# An antibody Fv against a bacterial recombinase

The surface this Fv covers on its target, a bacterial recombinase, has two parts. One is a cysteine-containing loop that offers exposed backbone alongside aliphatic side chains. The other runs from the end of one helix into the start of another and presents aromatic residues beside a glutamate.

Target sequence: MSKPIDMTGLAIPKQGGVKRNRAYKTRLVAFHIERVVGMGCLVCGRPAQYHHSLLYKPRREDRGYPLCSAHHTDTRDSVHQMGERKFLAEYFIPLTWARDEWNKSQRLFEEK

Starting Fv: VH: QVQLVESGGNVVQPGRSLRLSCTASGFTFKYSWMHWVRQAPDKGLEWVAIINPNGALIFYADSVKGRFTISRDNSKDTLYLQMNSLRAEDTAVYYCAKQSEGGGGRSGMAVWGQGTTVTVSS VL: DIQMTQSPSTLSASVGDRVTITCRASQSIYDNLAWYQQKPGKAPKLLIYKASTLQSGVPSRFSGSGSGTEFTLTISGLQPDDFATYYCQQFRSLGTFGQGTKVEIK

The predicted pose of the binder on its target:
Amino acid sequence: MSKPIDMTGLAIPKQGGVKRNRAYKTRLVAFHIERVVGMGCLVCGRPAQYHHSLLYKPRREDRGYPLCSAHHTDTRDSVHQMGERKFLAEYFIPLTWARDEWNKSQRLFEEK
Amino acid sequence: QVQLVESGGNVVQPGRSLRLSCTASGFTFKYSWMHWVRQAPDKGLEWVAIINPNGALIFYADSVKGRFTISRDNSKDTLYLQMNSLRAEDTAVYYCAKQSEGGGGRSGMAVWGQGTTVTVSS
Amino acid sequence: DIQMTQSPSTLSASVGDRVTITCRASQSIYDNLAWYQQKPGKAPKLLIYKASTLQSGVPSRFSGSGSGTEFTLTISGLQPDDFATYYCQQFRSLGTFGQGTKVEIK
């Protein structure tokens, strides 16, 4: 039988720490989606929708790309019709872009 | 008419800075991928930098990375190149160019300015 | 990172000739290649993109072919206006140009 990790010696609870409950996460995700969509389409700069990355199962709210309807779903040049890996390579979008923008959103959200 | 006009080229000493501008007209600048390309005297073309429509995607040639910064102001239809720590090998005509919108992001550069000359010499 | 090698560096030809310029990539760029024409003192002009798609307003005597690592620009029936320097450019990784091919009057 494994022993539980010893948590004795706990110092005074951190002052000013941010609780990461469900309400906090919901507000952070909303902030992220609004910020990213507000950038405009990565390909053409037109008004964007939030494309959830197809590279994750289950899908992740924190991994998305701002794409207009033409580049999201509607045309041969869209991410859904090309496949995401091919789409990202075609438009020079790093595989790390969605992660890096999420990290930026977290930083910006916490600084408010 | 579709037009790109570069400005800000000058004669400067090594180690100095220059800021190039490129003003666009006749097309929707904020929807375009934009490039800087340079050409040293009697030499070929050298790609320098690219920026996507919203400024979220930026890439540089290794020869300028860390010294040059591409940026855009879509409210002024203007592309910029901040060039710091200039070297003699940066001497060139600098072109801004608009990427073709046909065929997605795999397109070449369909519209070019006439260039602005940067000379870096002692 | 991707090297682009054009051949020949210089080509002598007569009006009416069929001219072929080759561009080789150091690794596959699929069809992410463009061709440009440049005359002295002028900015480059786009001829071909996506390896084989003719830019609007470019004469049909220009054509492009190839994919992967080897690409060709062909001028069928060379005209006086076609004496210039030609460049290829890849868009797969950054935007490297070939060193150029000068087409001169024989």

Numbering is sequential along each chain and follows no antibody scheme. Binder residues are marked VH or VL, and unmarked residues belong to the target. All structures and outcomes here are computed predictions, plausible but untested by experiment.

At the start, VH W33, VH N52 and VH N54 hydrogen-bond to the target backbone between M39 and V43, while VH P53 and VH Y31 cover the stretch from V43 to R46. VH L57 spans L42 and I93. VH W33, VH I50 and VH F59 gather around F92, and VH R106 forms a salt bridge with E90. Each trial mutates the best design so far, the incumbent, and is judged against it.

## Around F92 and I93

Trial 1 makes VH L57F, and predicted binding is sharply reduced. The phenylalanine keeps the leucine's contacts with L42 and I93 and reaches on to P94 and W97. The backbone of VH G102 also gains a hydrogen bond to Y91, but VH F59 loses P94. The larger ring may crowd its neighbour in CDR-H2, touching more of the target while fitting it less well.

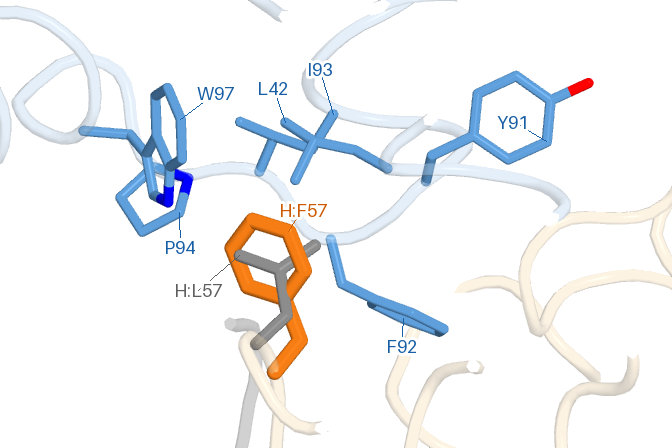
VH L57F near L42, I93, P94 and W97, with the old side chain gray, the new one orange and target residues blue. Here and below, any dashes link polar atoms that lie close in one sampled model; the description keeps to bonds found in a majority of the models.

Trial 2, VL S93D, improves predicted binding and becomes the incumbent. The serine in CDR-L3 has no lasting target contact, and the aspartate only grazes F92. Elsewhere, VH N54 settles against L42 and gives up its hydrogen bond to M39, while VH I50 loses F92 and VH F59 loses P94. These rearrangements do not clearly explain the gain.

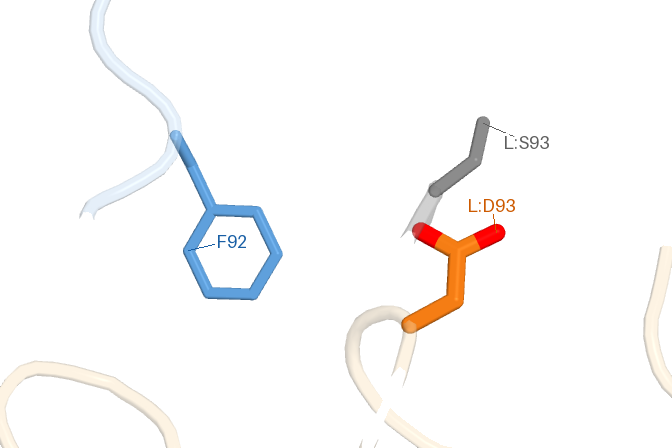
VL S93D beside the target's F92.

## Along the M39 to R46 segment

In trial 3, VH W33M greatly reduces predicted binding. The tryptophan in CDR-H1 hydrogen-bonds to the backbone of V43, whereas methionine has no side-chain donor and lies against Y91 instead. The pose shifts, restoring some starting contacts but breaking others, including that of VH F59 with F92. I infer that the rigid indole and its hydrogen bond help position the Fv on the loop.

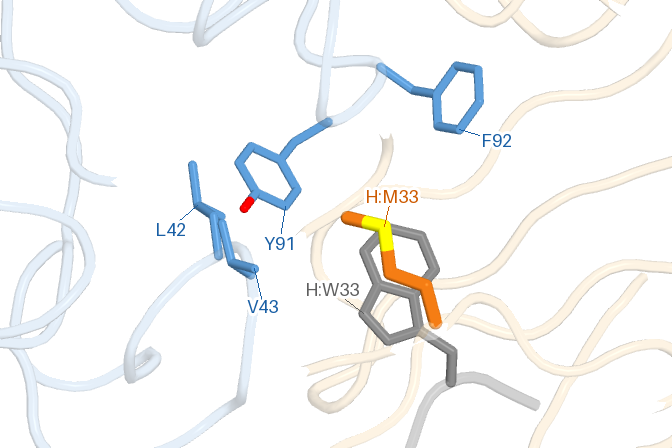
VH W33M with target residues L42, V43, Y91 and F92.

Trial 4 introduces VH N52L, and predicted binding is much reduced. The asparagine hydrogen-bonds to the backbone of L42; with leucine, the Fv cannot be placed reliably on the target. Since the two side chains are similar in size, the likely problem is the missing amide, which would leave a polar backbone group without its partner.

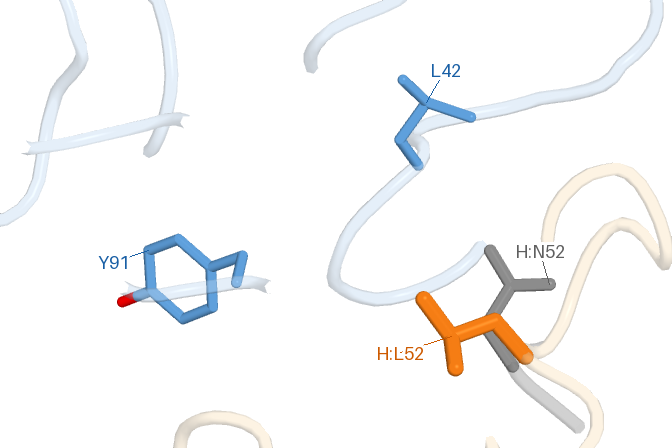
VH N52L next to the target's L42 and Y91.

Trial 5 combines VH Y31L, VH G104I and VH G105L, with a large reduction in predicted binding. VH L31 still rests on G45 and R46. In CDR-H3, VH I104 loses the glycine's light contacts with V43, Y91 and F92, while VH L105 presses against Y91 and F92. Losing the tyrosine ring or forcing bulk into a glycine-rich loop could each be costly, but the trial cannot separate them.

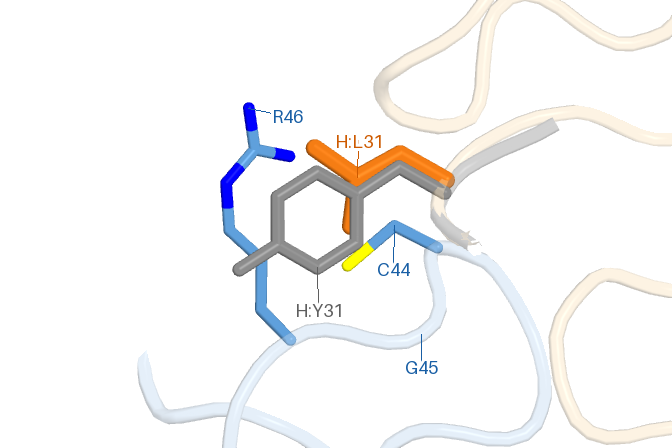
VH Y31L by target residues C44, G45 and R46.

With VH N54Q in trial 6, predicted binding is strongly reduced. Glutamine retains the contacts with M39 and L42 and the hydrogen bond to the G40 backbone, and adds one to the backbone of C41. VH R106 gains a backbone hydrogen bond at A89, while VH A56 comes away from W97. The contacts do not account for so large a loss, though the longer side chain may fit only with strain.

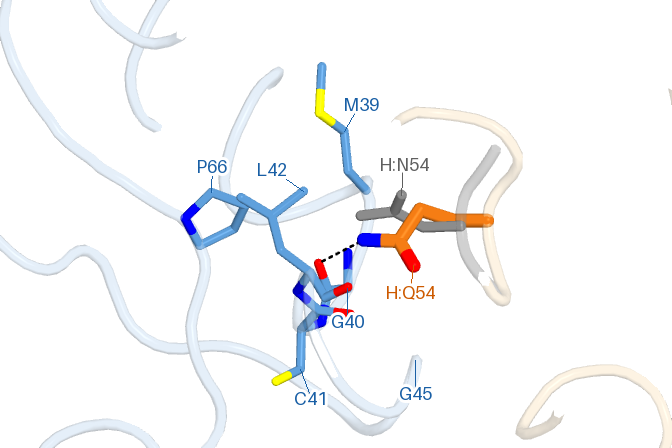
VH N54Q among the target's M39, G40, C41 and L42.

## The Y91 to W97 surface

Trial 7 makes VH G105P. Predicted binding is improved, and the mutation joins VL S93D in the incumbent. Where glycine only brushes F92, the proline ring sits against both Y91 and F92, and neighbouring VH R106 gains a hydrogen bond to the A89 backbone. Proline pairs well with aromatic faces and restricts its own backbone, so it probably both adds packing and steadies CDR-H3.

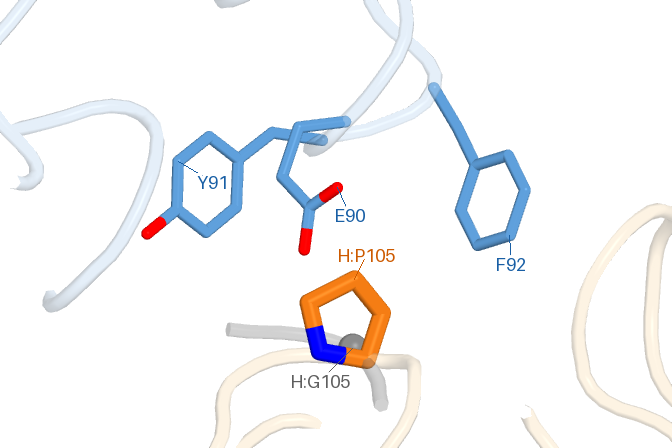
VH G105P with the target's E90, Y91 and F92.

VH L57G, in trial 8, severely reduces predicted binding. It removes the side chain that spans L42 and I93, and no dependable pose remains. Taken with the phenylalanine result, this suggests a site that needs hydrophobic filling of about leucine's size and shape. Glycine may also loosen CDR-H2.

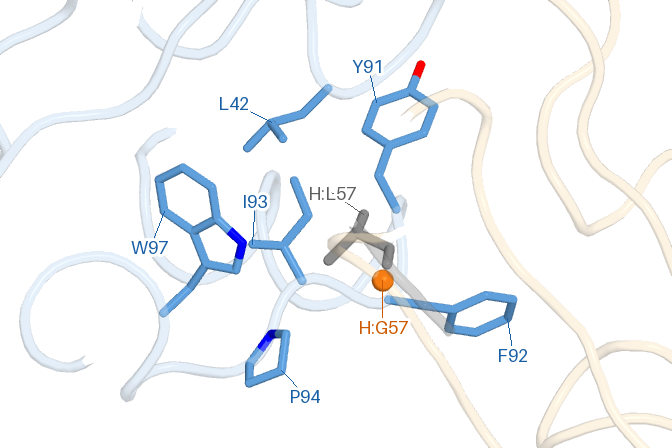
VH L57G near target residues L42, I93, P94 and W97.

Trial 9 brings together VH W33L, VH A56I and VH L57N, and predicted binding is heavily reduced. The mutations remove the donor to the V43 backbone, enlarge a small residue lying close to L42 and W97, and put a polar amide where leucine meets L42 and I93. The complex is too uncertain for new contacts to be read, and any of these changes could contribute.

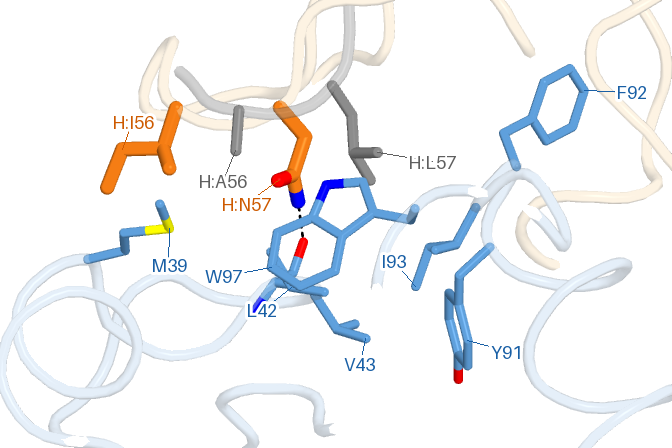
VH L57N and VH A56I with the target's M39, L42, I93 and W97.

## The rim of the interface

In trial 10, VH A56G, VH G102S and VL F91L leave predicted binding essentially unchanged, so the incumbent stays. VH G56 exchanges the alanine's light contacts with L42 and W97 for a hydrogen bond from its backbone to W97. VH position 102 has no stable target contact with either residue, and VL position 91 skims F92 before and after. The mutations may each be neutral, or their effects may cancel.

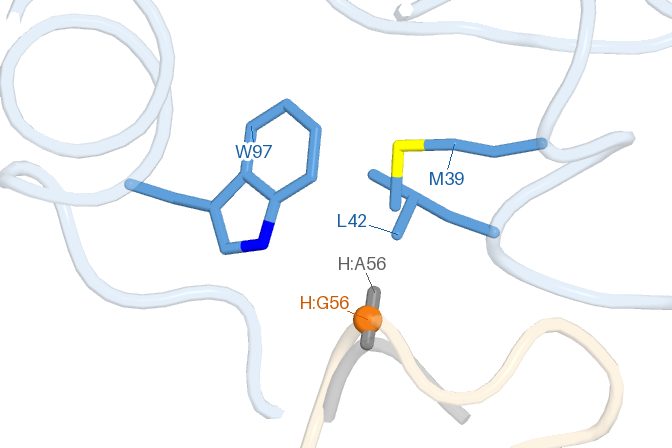
VH A56G beside target residues M39, L42 and W97.

Trial 11 is VL I29V, and predicted binding is about the same. Neither residue at this CDR-L1 position makes a persistent contact with the target. Trimming a carbon from a branched hydrophobic side chain away from the interface appears to be tolerated, but the mutation is not kept.

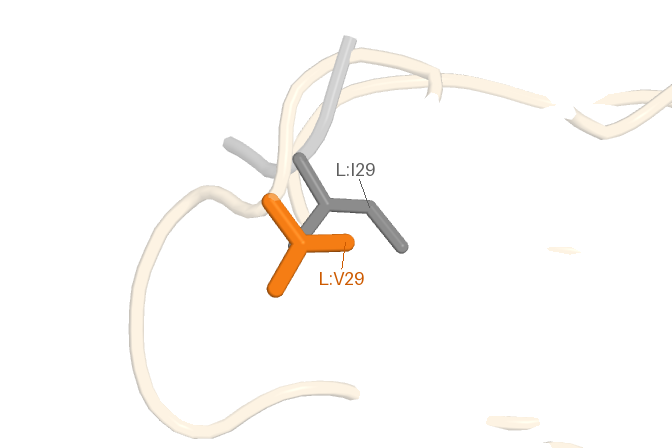
VL I29V, with no target residue close enough to be drawn.

After VH G55S in trial 12, predicted binding is effectively unchanged and the incumbent stands. Although this position follows VH N54 directly, neither glycine nor serine engages the target steadily. CDR-H2 seems to have room for a small polar side chain here without gaining anything from it.

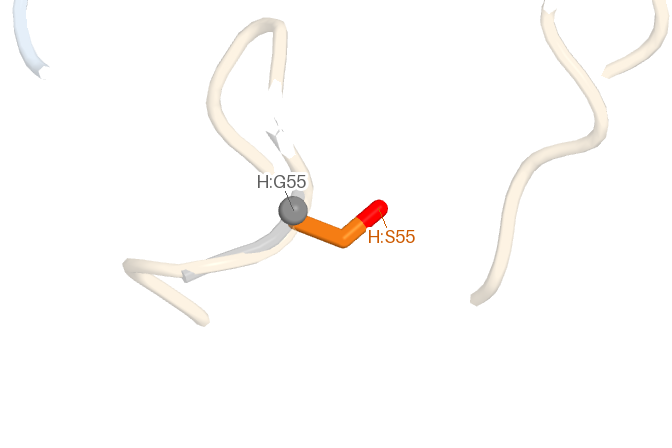
VH G55S, which has no target residue near enough to appear.

## Polar contacts at E90 and the cysteine loop

Trial 13 makes VH N52K, VH P53A and VH R106S, which together sharply reduce predicted binding. In the incumbent, VH N52 bonds to the L42 backbone and VH P53 lies over V43 and C44. VH R106 forms the salt bridge with E90, bonds to the backbone of A89 and E90, and leans on F92. The variant has no trustworthy pose. Both parts of the site are disturbed at once, so the cost of losing the arginine alone is unknown.

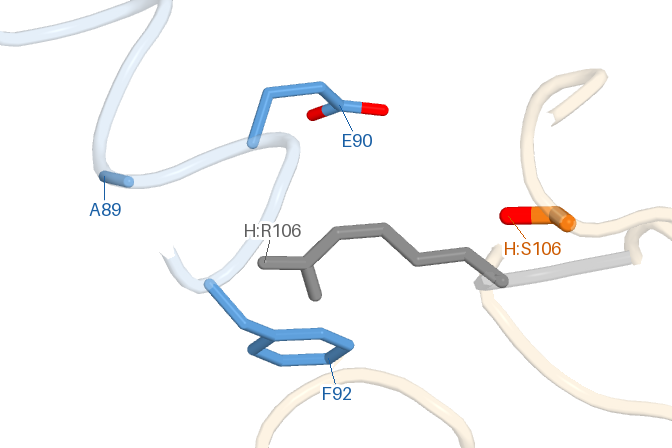
VH R106S near A89, E90 and F92, with the variant laid onto the earlier design's pose.

Trial 14, VH Y31D, gives a large reduction in predicted binding. Tyrosine lies across G45 and R46, and aspartate replaces that packing with a salt bridge to R46. An exposed ion pair often yields little once the cost of shedding water is paid. The broad ring probably suits this surface better, which is also compatible with the leucine variant in trial 5.

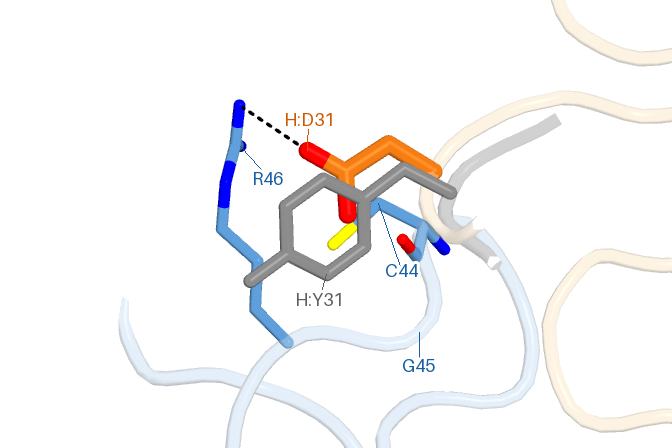
VH Y31D with the target's C44, G45 and R46.

In trial 15, the mutations are VH N52F, VH N54F and VH L57D, and predicted binding is greatly reduced. The amides that bond to the backbone of L42 and G40 become bulky rings unable to do so, and a charge replaces the leucine against L42 and I93. No convincing pose emerges. The chemistry looks mismatched at each position, though the individual costs cannot be assigned.

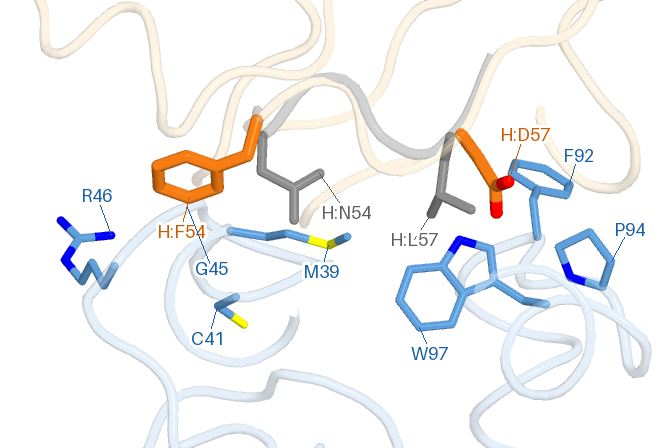
VH N54F and VH L57D near M39, C41, F92 and W97, with the variant laid onto the earlier design's pose.

## CDR-H3 opposite the cysteine loop

Trial 16 combines VH S100N, VH G102P and VH G103P. Predicted binding is improved, and all three pass into the incumbent. None of the original residues holds a steady target contact, and neither does VH N100 or VH P102. VH P103, however, now rests against V43 and C44. This added packing and a stiffer loop are both plausible causes, but no mutation can be credited individually.

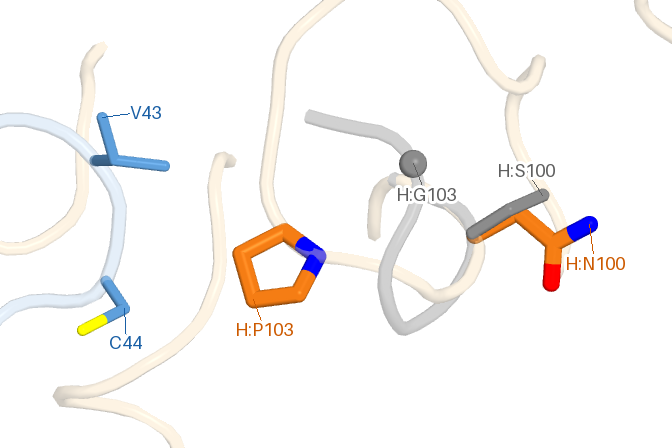
VH G103P and VH S100N with V43 and C44, the old binder laid onto the new pose.

## The whole interface

The best design is that of trial 16, carrying VL S93D, VH S100N, VH G102P, VH G103P and VH G105P. Its predicted binding is greatly improved over the start, and its interface is modelled with confidence.

Final Fv: VH: QVQLVESGGNVVQPGRSLRLSCTASGFTFKYSWMHWVRQAPDKGLEWVAIINPNGALIFYADSVKGRFTISRDNSKDTLYLQMNSLRAEDTAVYYCAKQNEPPGPRSGMAVWGQGTTVTVSS VL: DIQMTQSPSTLSASVGDRVTITCRASQSIYDNLAWYQQKPGKAPKLLIYKASTLQSGVPSRFSGSGSGTEFTLTISGLQPDDFATYYCQQFRDLGTFGQGTKVEIK

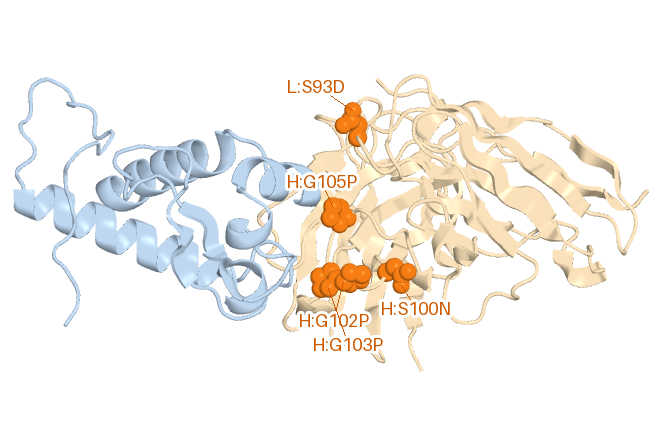
The whole final complex, with the target pale blue, the binder pale orange and side chains that differ from the start as orange spheres.

Along the M39 to R46 segment, the predictions favor well-placed hydrogen bonds to the target backbone: tryptophan at VH 33 for V43, and asparagines at VH 52 and VH 54 for L42 and G40. Rings cover the rest of this segment, with VH Y31 over G45 and R46 and prolines at VH 53 and VH 103 over V43 and C44.

Between L42 and I93, they favor a medium aliphatic side chain, leucine, at VH 57. Against Y91 and F92 they favor proline at VH 105, with VH F59 and VL L94 also meeting F92 and VH R106 pairing with E90. Aspartate at VL 93 is preferred for reasons the contacts leave open.

The predictions argue against replacing or lengthening the backbone-binding side chains, enlarging or removing the side chain at VH 57, and trading the ring at VH 31 for a negative charge. Small changes at the rim mostly make little difference. What they favor overall is keeping the CDR-H1 and CDR-H2 contacts intact while giving the glycine-rich CDR-H3 compact, conformationally restricted residues that can lie against the target.